# Sequence changes in a nanobody directed at an Ostreidae C-type lectin domain-containing protein

Target, a C-type lectin domain-containing protein from Ostreidae: MKHTNIFVFLLFSLSTTKAYSVRRQDPGTPHGGVQCPHLFYRGQNTCYRVVRIQATWPEALAYCEAYRAELAIIQSAEEQKFLENYIKTEAASLSSHTFWLGASDVMTEGDWRWAVTLDQVTYQNWAQGAPNNGHNLAHCLHISGGSGFLWKDGNCENKHYFVCETLL

Starting nanobody (the binder, numbered sequentially along its chain): QVQLQESGGGLVQPGGSLRLSCIASGRTDDIYTMGWFRQVPGKERTFVSGIRVKLERKYYVNSVKGRFTISRDRAKNTVYLQMNSLKPEDTAVYYCAAFNPFDVKFYWGQGTQVTVSS

Here is the predicted structure of the unmutated complex.
Amino acid sequence: MKHTNIFVFLLFSLSTTKAYSVRRQDPGTPHGGVQCPHLFYRGQNTCYRVVRIQATWPEALAYCEAYRAELAIIQSAEEQKFLENYIKTEAASLSSHTFWLGASDVMTEGDWRWAVTLDQVTYQNWAQGAPNNGHNLAHCLHISGGSGFLWKDGNCENKHYFVCETLL
Amino acid sequence: QVQLQESGGGLVQPGGSLRLSCIASGRTDDIYTMGWFRQVPGKERTFVSGIRVKLERKYYVNSVKGRFTISRDRAKNTVYLQMNSLKPEDTAVYYCAAFNPFDVKFYWGQGTQVTVSS
């Protein structure tokens, strides 16, 4: 973000680097074709990593930050589908477990926002009956393949796996 | 445990500029995101701009992109909102907010009025 910048657009040649046409991907950076960081898997405009550590929601935010990433956000059905497939294929042994994502409603109950941006969640994929604020303690967003990757709210102090995301 | 103090609001003509400031004090080491919201009487508080404080990634609602710039002075624990090309639609009370995930809590400033009218 600080790099200003960058945000420039070009590159268009086959073997050279720069294929700019999408908002984040630009062939041409002087930086060349952008690759995901080590251990991250390339998505459409972002890179994802399932982190194989169980952590509370605040700890998961801190782990992602240490990798220079954020707890993942989902802003479209296309991103949701990609993330489901990514977990099923690249973290298959964990796919029935629960994964933290980067939204909470701690500011105002029922007002779900992404921690990274503070902006309101607009695309939603809630399981039926969720969010339900279970025991008045469920303020953090998770998904699980055991529930079809539908969204649920959970107690932020529970320990789960999590997904980090960084922009290209 | 975090206190936010805003300043810089005022009355300005359309096309003018203002710079809002928000100073954070208290337990600031764990602040994850800071930002600005605004509220028109009778309506909900809405997001304007945010900054991921450690990574300094900046975010804007579409209606202010290109006109407003958020920035941060780490030494002073202060976040600024430079508002250029102001329009009557920007008239609102502007609130600074900070999110600390370890408290699982948002902190709010008192608000500062911005009025854009001729």
């Amino acid at each position: 973000m600080k790099h200003t910048n960058i945000f420039v657009f070009l590159l268009f040649s086959l073997s050279t680097t720069k294929a700019y046409s999408v908002r984040r991907q630009d062939p041409g950076t002087p930086h060349g074709g952008v690759q995901c960081p080590h251990l991250f898997y390339r998505g459409q405009n972002t890179c994802y990593r399932v982190v194989r550590i169980q952590a509370t929601w605040p700890e998961a935010l801190a782990y992602c930050e240490a990798y220079r990433a954020e707890l993942a956000i989902i802003q479209s059905a296309e991103e949701q589908k990609f993330l489901e497939n990514y977990i099923k294929t690249e973290a298959a042994s964990l796919s029935s477990h629960t994964f933290w994502l980067g939204a909470s409603d701690v500011m105002t109950e029922g007002d779900w926002r992404w921690a990274v941006t503070l902006d309101q969640v607009t695309y939603q994929n809630w399981a039926q009956g969720a969010p339900n604020n279970g025991h008045n303690l469920a303020h953090c967003l998770h998904i699980s393949g055991g529930s079809g990757f539908l969204w649920k709210d959970g107690n932020c102090e529970n320990k789960h796996y999590f997904v980090c995301e960084t922009l290209l | 445990q975090v206190q936010l103090q805003e300043s810089g609001g005022g009355l300005v003509q359309p096309g003018g500029s203002l710079r809002l400031s928000c100073i954070a004090s208290g337990r600031t080491d764990d602040i994850y995101t800071m930002g600005w919201f605004r509220q028109v009487p009778g309506k909900e508080r809405t997001f304007v701009s945010g900054i991921r404080v450690k990574l300094e990634r900046k975010y804007y609602v579409n209606s202010v992109k290109g006109r407003f710039t958020i920035s941060r002075d780490r030494a002073k624990n202060t976040v600024y909102l430079q508002m250029n090309s102001l329009k009557p639609e920007d008239t609102a009370v502007y609130y600074c907010a900070a999110f600390n995930p370890f408290d699982v809590k948002f902190y709010w400033g008192q608000g500062t009025q911005v009025t854009v009218s001729s």

All structures and effects on binding were inferred from computational predictions, not measured.

## Design 1: R52F

In the starting binder, the initial baseline, CDR2 residue R52 formed salt bridges with target E65 and E70 and lay against V116. With phenylalanine there, predicted binding was weaker. The ring still touched these residues but could not pair with the carboxylates, which probably explained the decline. Binder Y32 also lost its hydrogen bond to target E70 while gaining contact with V116.

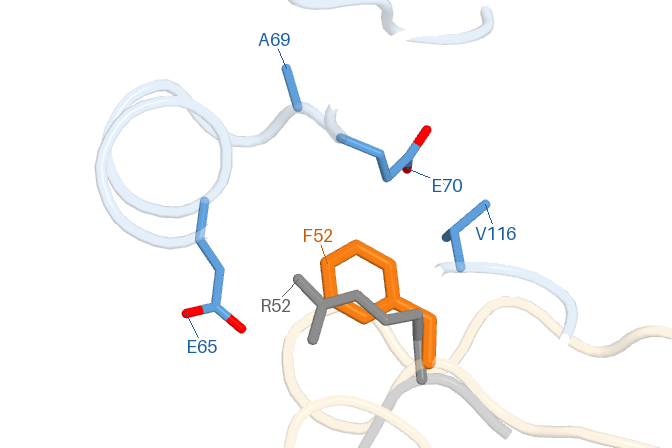
R52F beside target E65, A69, E70 and V116, with the old side chain gray, the new one orange and target residues blue. Here and below, any dashes link polar atoms that lie close in one sampled model; the text follows the consensus of the predictions, so the two can differ.

## Design 2: Y59L

Y59, in CDR2, rested on target V116 and T117. Its replacement by leucine decreased predicted affinity. L59 kept T117 and met D119 but no longer reached V116, while binder T33 picked up target T117. The broad aromatic ring probably covered this loop better than a shorter, branched side chain.

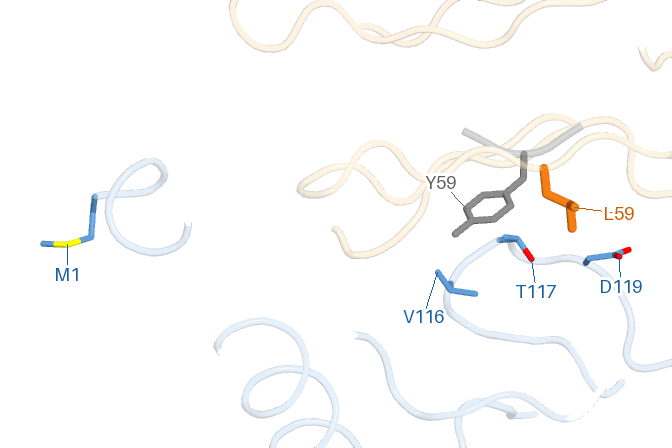
Y59L with target M1, V116, T117 and D119.

## Design 3: R52N

Asparagine replaced the CDR2 arginine that paired with target E65 and E70. This design was predicted to bind worse. N52 only grazed the glutamates. Binder Y32 met target E65, R57 met E70, and Y59 replaced Y32 as a hydrogen-bond partner of E70. As neither a neutral amide nor an aromatic ring sufficed, the site appeared to favor arginine's combination of reach and positive charge.

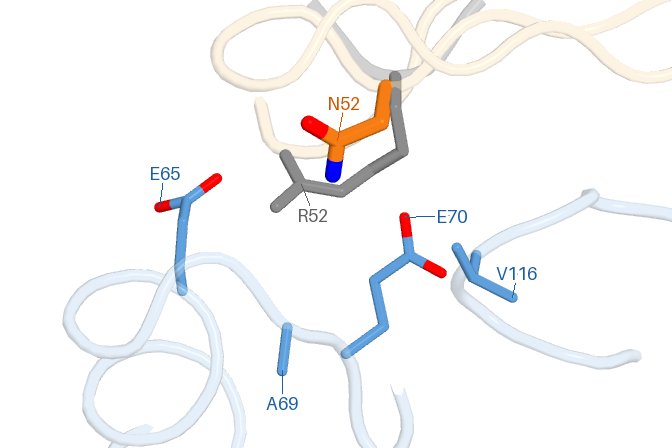
R52N near target E65, A69, E70 and V116.

## Design 4: K54R, Y59Q and F99W

In CDR2, K54 formed a salt bridge with target E65, and Y59 covered V116 and T117. In CDR3, F99 touched target W57, V106 and A115. Together, the changes greatly reduced predicted binding, and the binder could not be placed reliably. Crowding by tryptophan or loss of the tyrosine ring may have contributed, but the effects could not be separated.

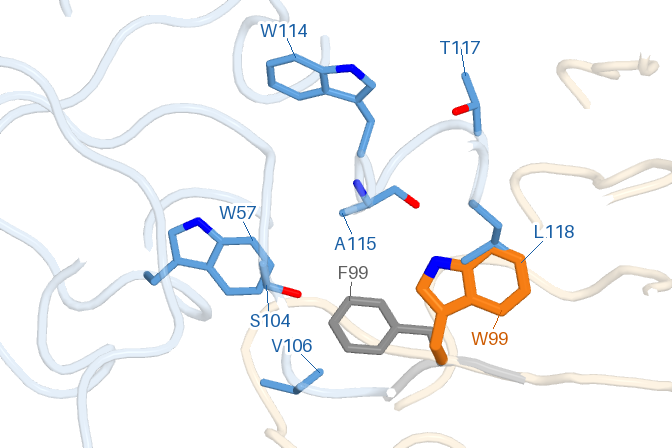
F99W, laid onto the earlier design's pose, with target W57, S104, V106, W114, A115, T117 and L118.

## Design 5: K58T, F102R and F106Y

Binder K58, in CDR2, had no consistent target contact. In CDR3, F102 touched target P58, and F106 lay against target V106, M107 and L118. Predicted binding was improved, and this design became the baseline.

Y106 preserved the ring's contacts, T58 brushed target A19 and Y20, and R102 had no stable partner. Binder R52 packed more closely against target E65, while P101 lost P58. These contacts did not explain the gain or single out one change, although they suggested that F102 was dispensable.

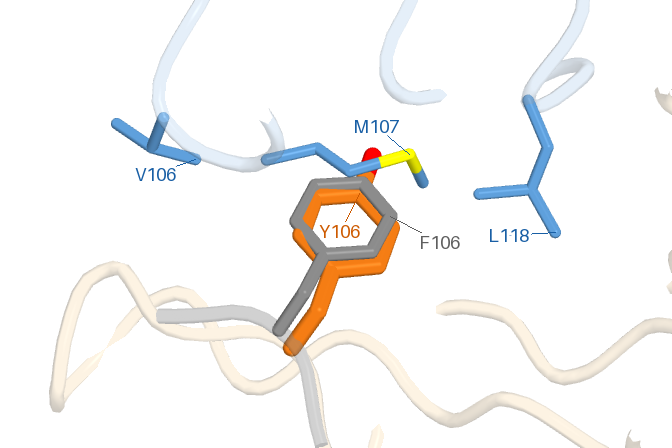
F106Y against target V106, M107 and L118.

## Design 6: P101L

In the new baseline, CDR3 residue P101 touched only L61 on a target helix. Leucine increased predicted affinity and was carried forward. L101 spanned target P58, L61 and A62, and binder V104 gained target W57 and P58, although R52 lost its closer packing with E65. The longer hydrocarbon side chain probably buried more of this nonpolar surface, and removing proline may have let the loop settle against it.

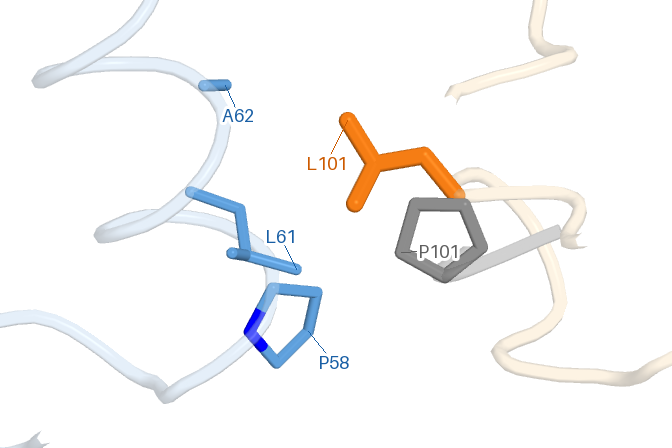
P101L beside target P58, L61 and A62.

## Design 7: E56G

CDR2 residue E56 made no lasting contact with the target. Changing it to glycine was predicted to be helpful, so the baseline took on G56. Glycine had no target partner either, leaving the gain unexplained by contacts. Removing a negative charge from a loop facing target E65 and E70 may have eased repulsion, or glycine may have suited the loop's shape.

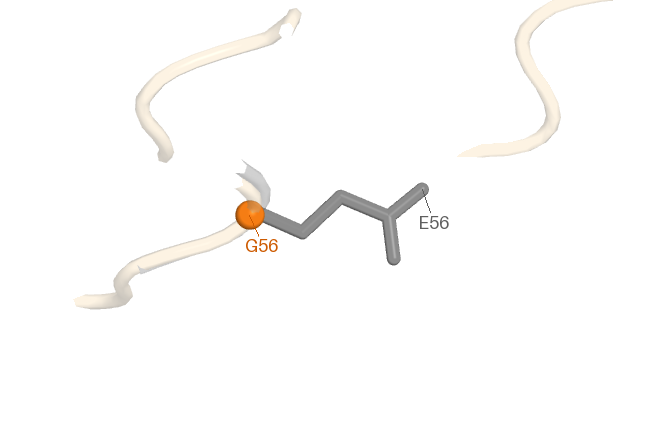
E56G, with no target residue close enough to be drawn.

## Design 8: Y106L

Binder Y106, in CDR3, covered target V106, M107 and L118. Predicted binding was weaker with leucine, which kept M107 and L118 but lost V106. Binder F37 also lost target M107, and L101 lost A62, although F99 gained L118 and T33 hydrogen-bonded to the V116 backbone. Phenylalanine and tyrosine had both spanned the whole patch, suggesting that a ring's breadth mattered beyond hydrophobicity alone.

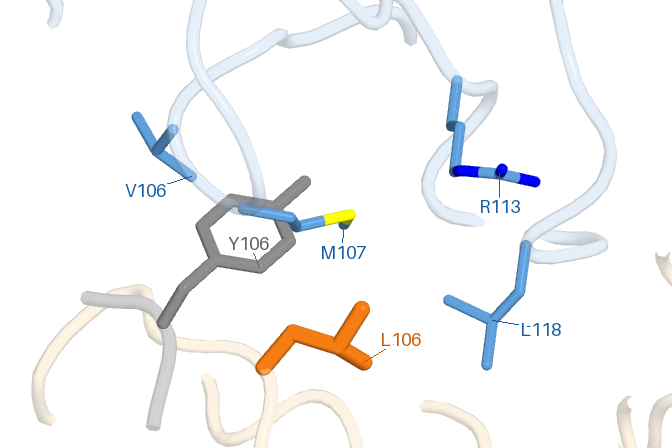
Y106L with target V106, M107, R113 and L118.

## Design 9: Y32I, T33F and G35S

These changes all fell in CDR1. Y32 lay against target L61 and A115 and hydrogen-bonded to E70, T33 bonded to the A115 backbone and touched L118, and G35 grazed L118. Predicted affinity decreased sharply, and no dependable binding pose emerged. Removing one ring while enlarging nearby residues may have spoiled a close fit, though no individual change could be blamed.

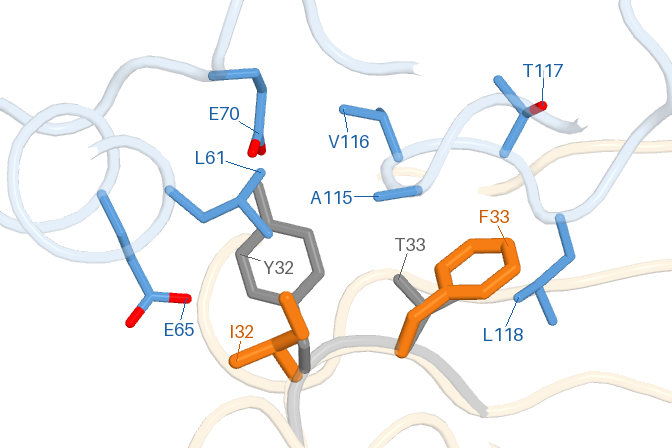
Y32I and T33F, laid onto the earlier design's pose, with target L61, E65, E70, A115, V116, T117 and L118.

## Design 10: T33G

This change removed the CDR1 side chain that touched target L118 and hydrogen-bonded to the A115 backbone. It was predicted to be very harmful. The binder adopted a different pose, in which G33 only skimmed target F9. A side chain here probably helped seat CDR1 against the target loop, and glycine may also have made CDR1 too flexible.

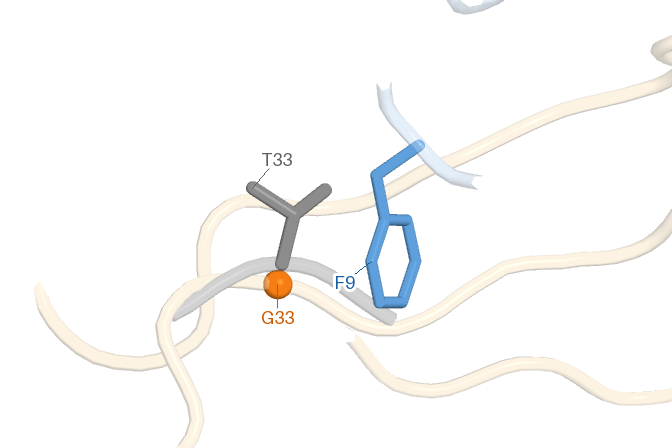
T33G near target F9, with the old binder laid onto the new pose.

## Design 11: R52M, K54R and F99L

In CDR2, R52 paired with target E65 and E70 and touched V116, while K54 paired with E65. CDR3 residue F99 contacted target W57 and A115. The combination was predicted to bind much worse.

The pose shifted, with M52 touching only target E70 and L99 only A115, although R54 kept the E65 salt bridge. New hydrogen bonds, from binder R57 to the target R68 backbone and from Y59 to E70, did not compensate. The lost charge at position 52 and the lost ring at 99 were both plausible causes.

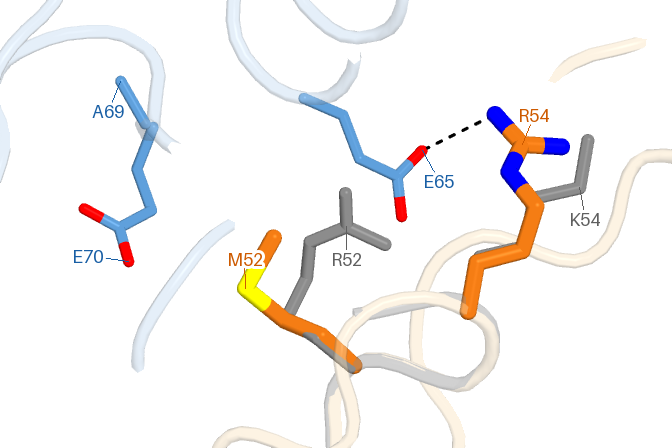
R52M and K54R with target E65, A69 and E70, the old binder laid onto the new pose.

## Design 12: T33G, R52G and F99L

This design altered each CDR, replacing T33 (against target A115 and L118), R52 (against E65, E70 and V116) and F99 (against W57 and A115). Predicted binding was far weaker. G33 made only faint contacts, G52 formed a backbone hydrogen bond with target V116 but no salt bridges, and L99 lost W57. Binder Y32 traded its bond to target E70 for one to the L71 backbone. Too little side-chain surface probably remained, although T33G alone had already caused a large predicted loss.

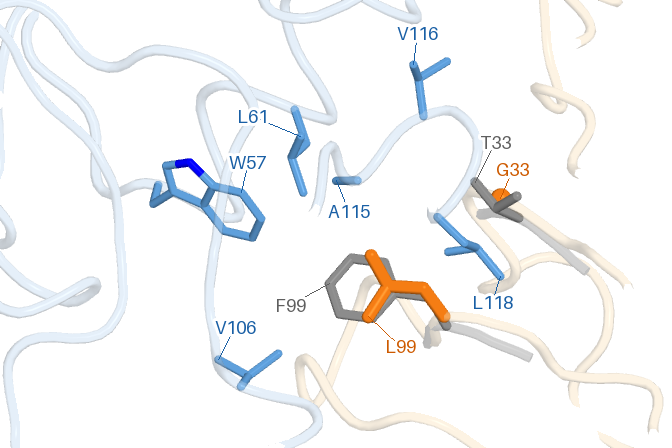
F99L and T33G with target W57, L61, V106, A115, V116 and L118.

## Design 13: Y32R

CDR1 residue Y32 packed against target L61 and A115 while hydrogen-bonding to E70. Arginine in its place greatly decreased predicted affinity, leaving the binder's position uncertain. Despite the nearby target glutamates, a flexible, charged side chain was probably a poor substitute for a ring on this nonpolar surface.

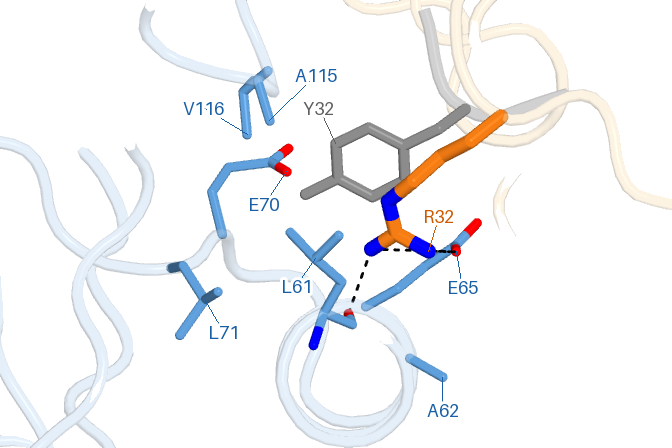
Y32R with target L61, A62, E65, E70, L71, A115 and V116.

## Design 14: R57L

Binder R57, in CDR2, made only glancing contact with target E70, T166 and L167. Predicted binding was greatly reduced by leucine. L57 still brushed target E70, and binder L101 lost A62, differences too small to explain the result. Arginine may have attracted the acidic patch from a distance or supported the shape of CDR2.

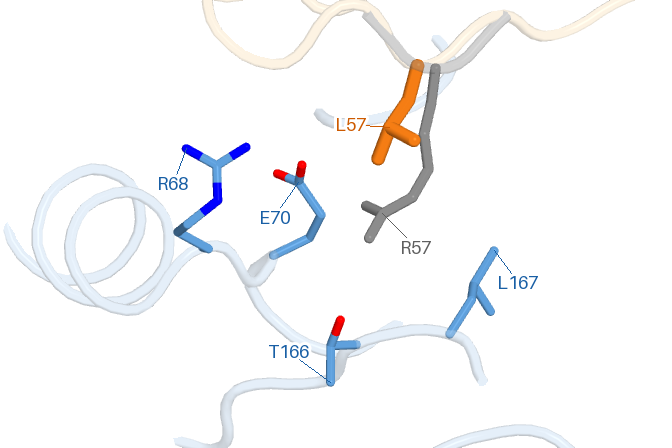
R57L near target R68, E70, T166 and L167.

## Design 15: L55K

CDR2 residue L55 leaned on target R68. With lysine, the binder was predicted to bind much worse. K55 kept that contact and added a hydrogen bond to the R68 backbone and a salt bridge with E70. Binder Y32 lost its bond to target E70, while Y32 and T33 gained contacts with V116. The added interactions may not have repaid the cost of shedding water from a charge placed beside target R68.

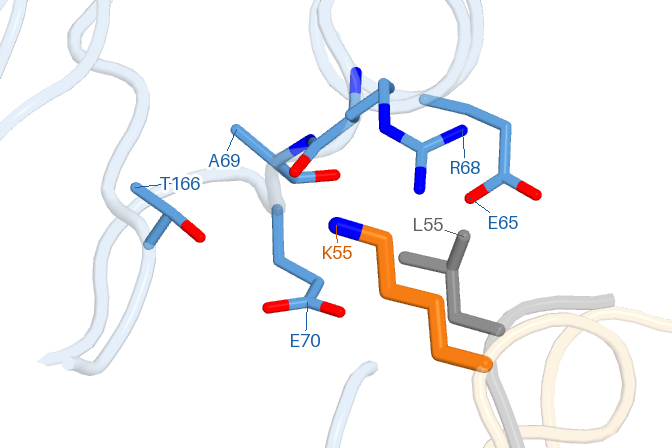
L55K with target E65, R68, A69, E70 and T166.

## Design 16: L55Q

The same leucine, next to target R68, was changed to uncharged glutamine. This was predicted to be harmful, though less so than lysine. Q55 hydrogen-bonded to target E70 but left R68, and binder Y32 gained V116. Both substitutions suggested that nonpolar packing against R68 was worth more here than added polar bonds.

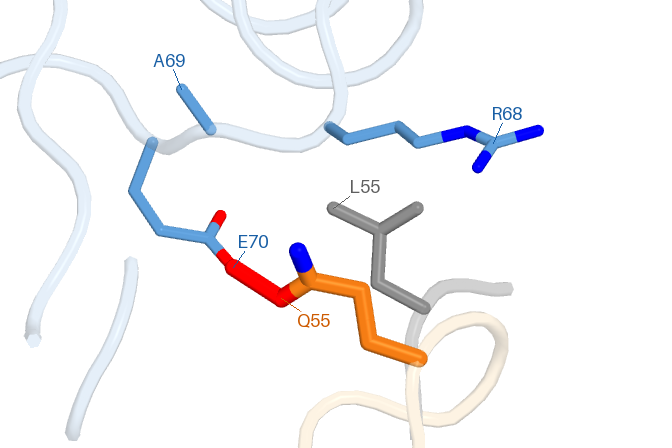
L55Q beside target R68, A69 and E70.

## Design 17: T33I, M34V and K54R

In CDR1, T33 bonded to the target A115 backbone and touched L118, which M34 also grazed. CDR2 residue K54 paired with target E65. Predicted binding was essentially unchanged, and the baseline was kept.

I33 retained target L118 without the hydrogen bond, V34 had no steady partner, and R54 touched E65 without a salt bridge. Binder Y59 replaced Y32 in bonding to target E70 and F99 gained V106, while F37 lost R113 and F47 lost D119. The lost bonds thus seemed dispensable in this combination. Set against T33G, the result suggested that a branched side chain at position 33 mattered more than its hydroxyl.

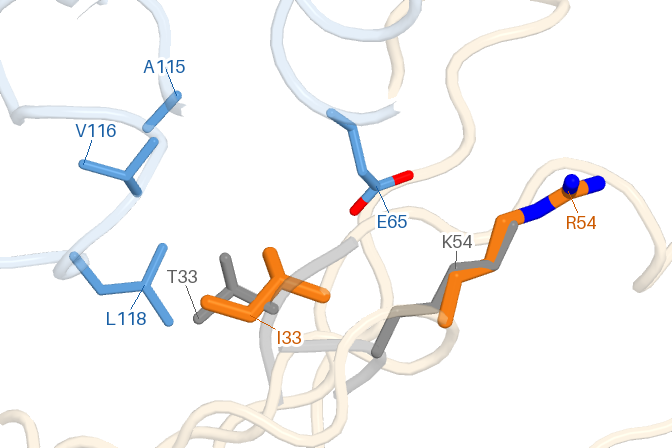
T33I and K54R with target E65, A115, V116 and L118.

## Design 18: G50P

G50, in CDR2, lightly touched target T117. Predicted affinity decreased with proline. P50 packed against target T117 and L118, and binder F99 gained V106, but F99 lost A115, F37 lost R113 and L101 lost A62. The added ring may have distorted the binder's backbone or nudged the target away from other contacts.

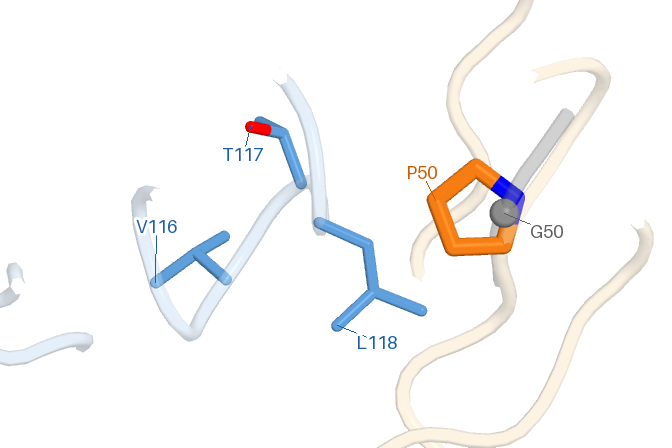
G50P against target V116, T117 and L118.

## Final design and the target's preferences

Design 7 was the best overall, carrying E56G, K58T, P101L, F102R and F106Y. It had a confidently modelled interface and was predicted to bind far better than the starting nanobody.

Final sequence: QVQLQESGGGLVQPGGSLRLSCIASGRTDDIYTMGWFRQVPGKERTFVSGIRVKLGRTYYVNSVKGRFTISRDRAKNTVYLQMNSLKPEDTAVYYCAAFNLRDVKYYWGQGTQVTVSS

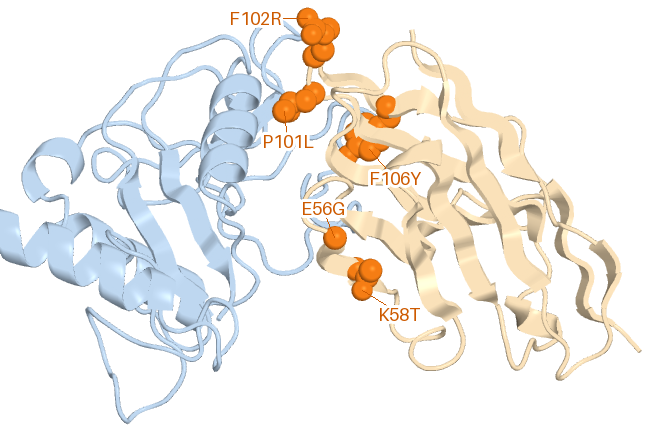
The whole final complex, with the target pale blue, the binder pale orange and side chains that differ from the start as orange spheres.

The predictions favored broad nonpolar coverage of the target. Binder L101 and V104 covered the helix around target W57, P58 and L61, with leucine preferred to proline at 101. Aromatic rings were favored at binder position 32 (against target L61 and A115), 59 (V116 and T117) and 106 (V106, M107 and L118). Binder F99 spanned target W57 and A115 but was never changed alone. Framework residues F37, F47 and W108, which were not varied, completed the coverage of target M107, R113 and T117 to D119.

Near target E65 and E70, the predictions favored arginine at binder positions 52 and 57 and glycine over glutamate at 56, while position 54 appeared to accept lysine or arginine. Elsewhere they favored threonine or possibly isoleucine at binder position 33, glycine at 50 and leucine at 55. They argued against removing the side chain at 33, neutralizing either arginine, or trading nonpolar packing at 32 or 55 for a charged or amide side chain, even when it formed new bonds.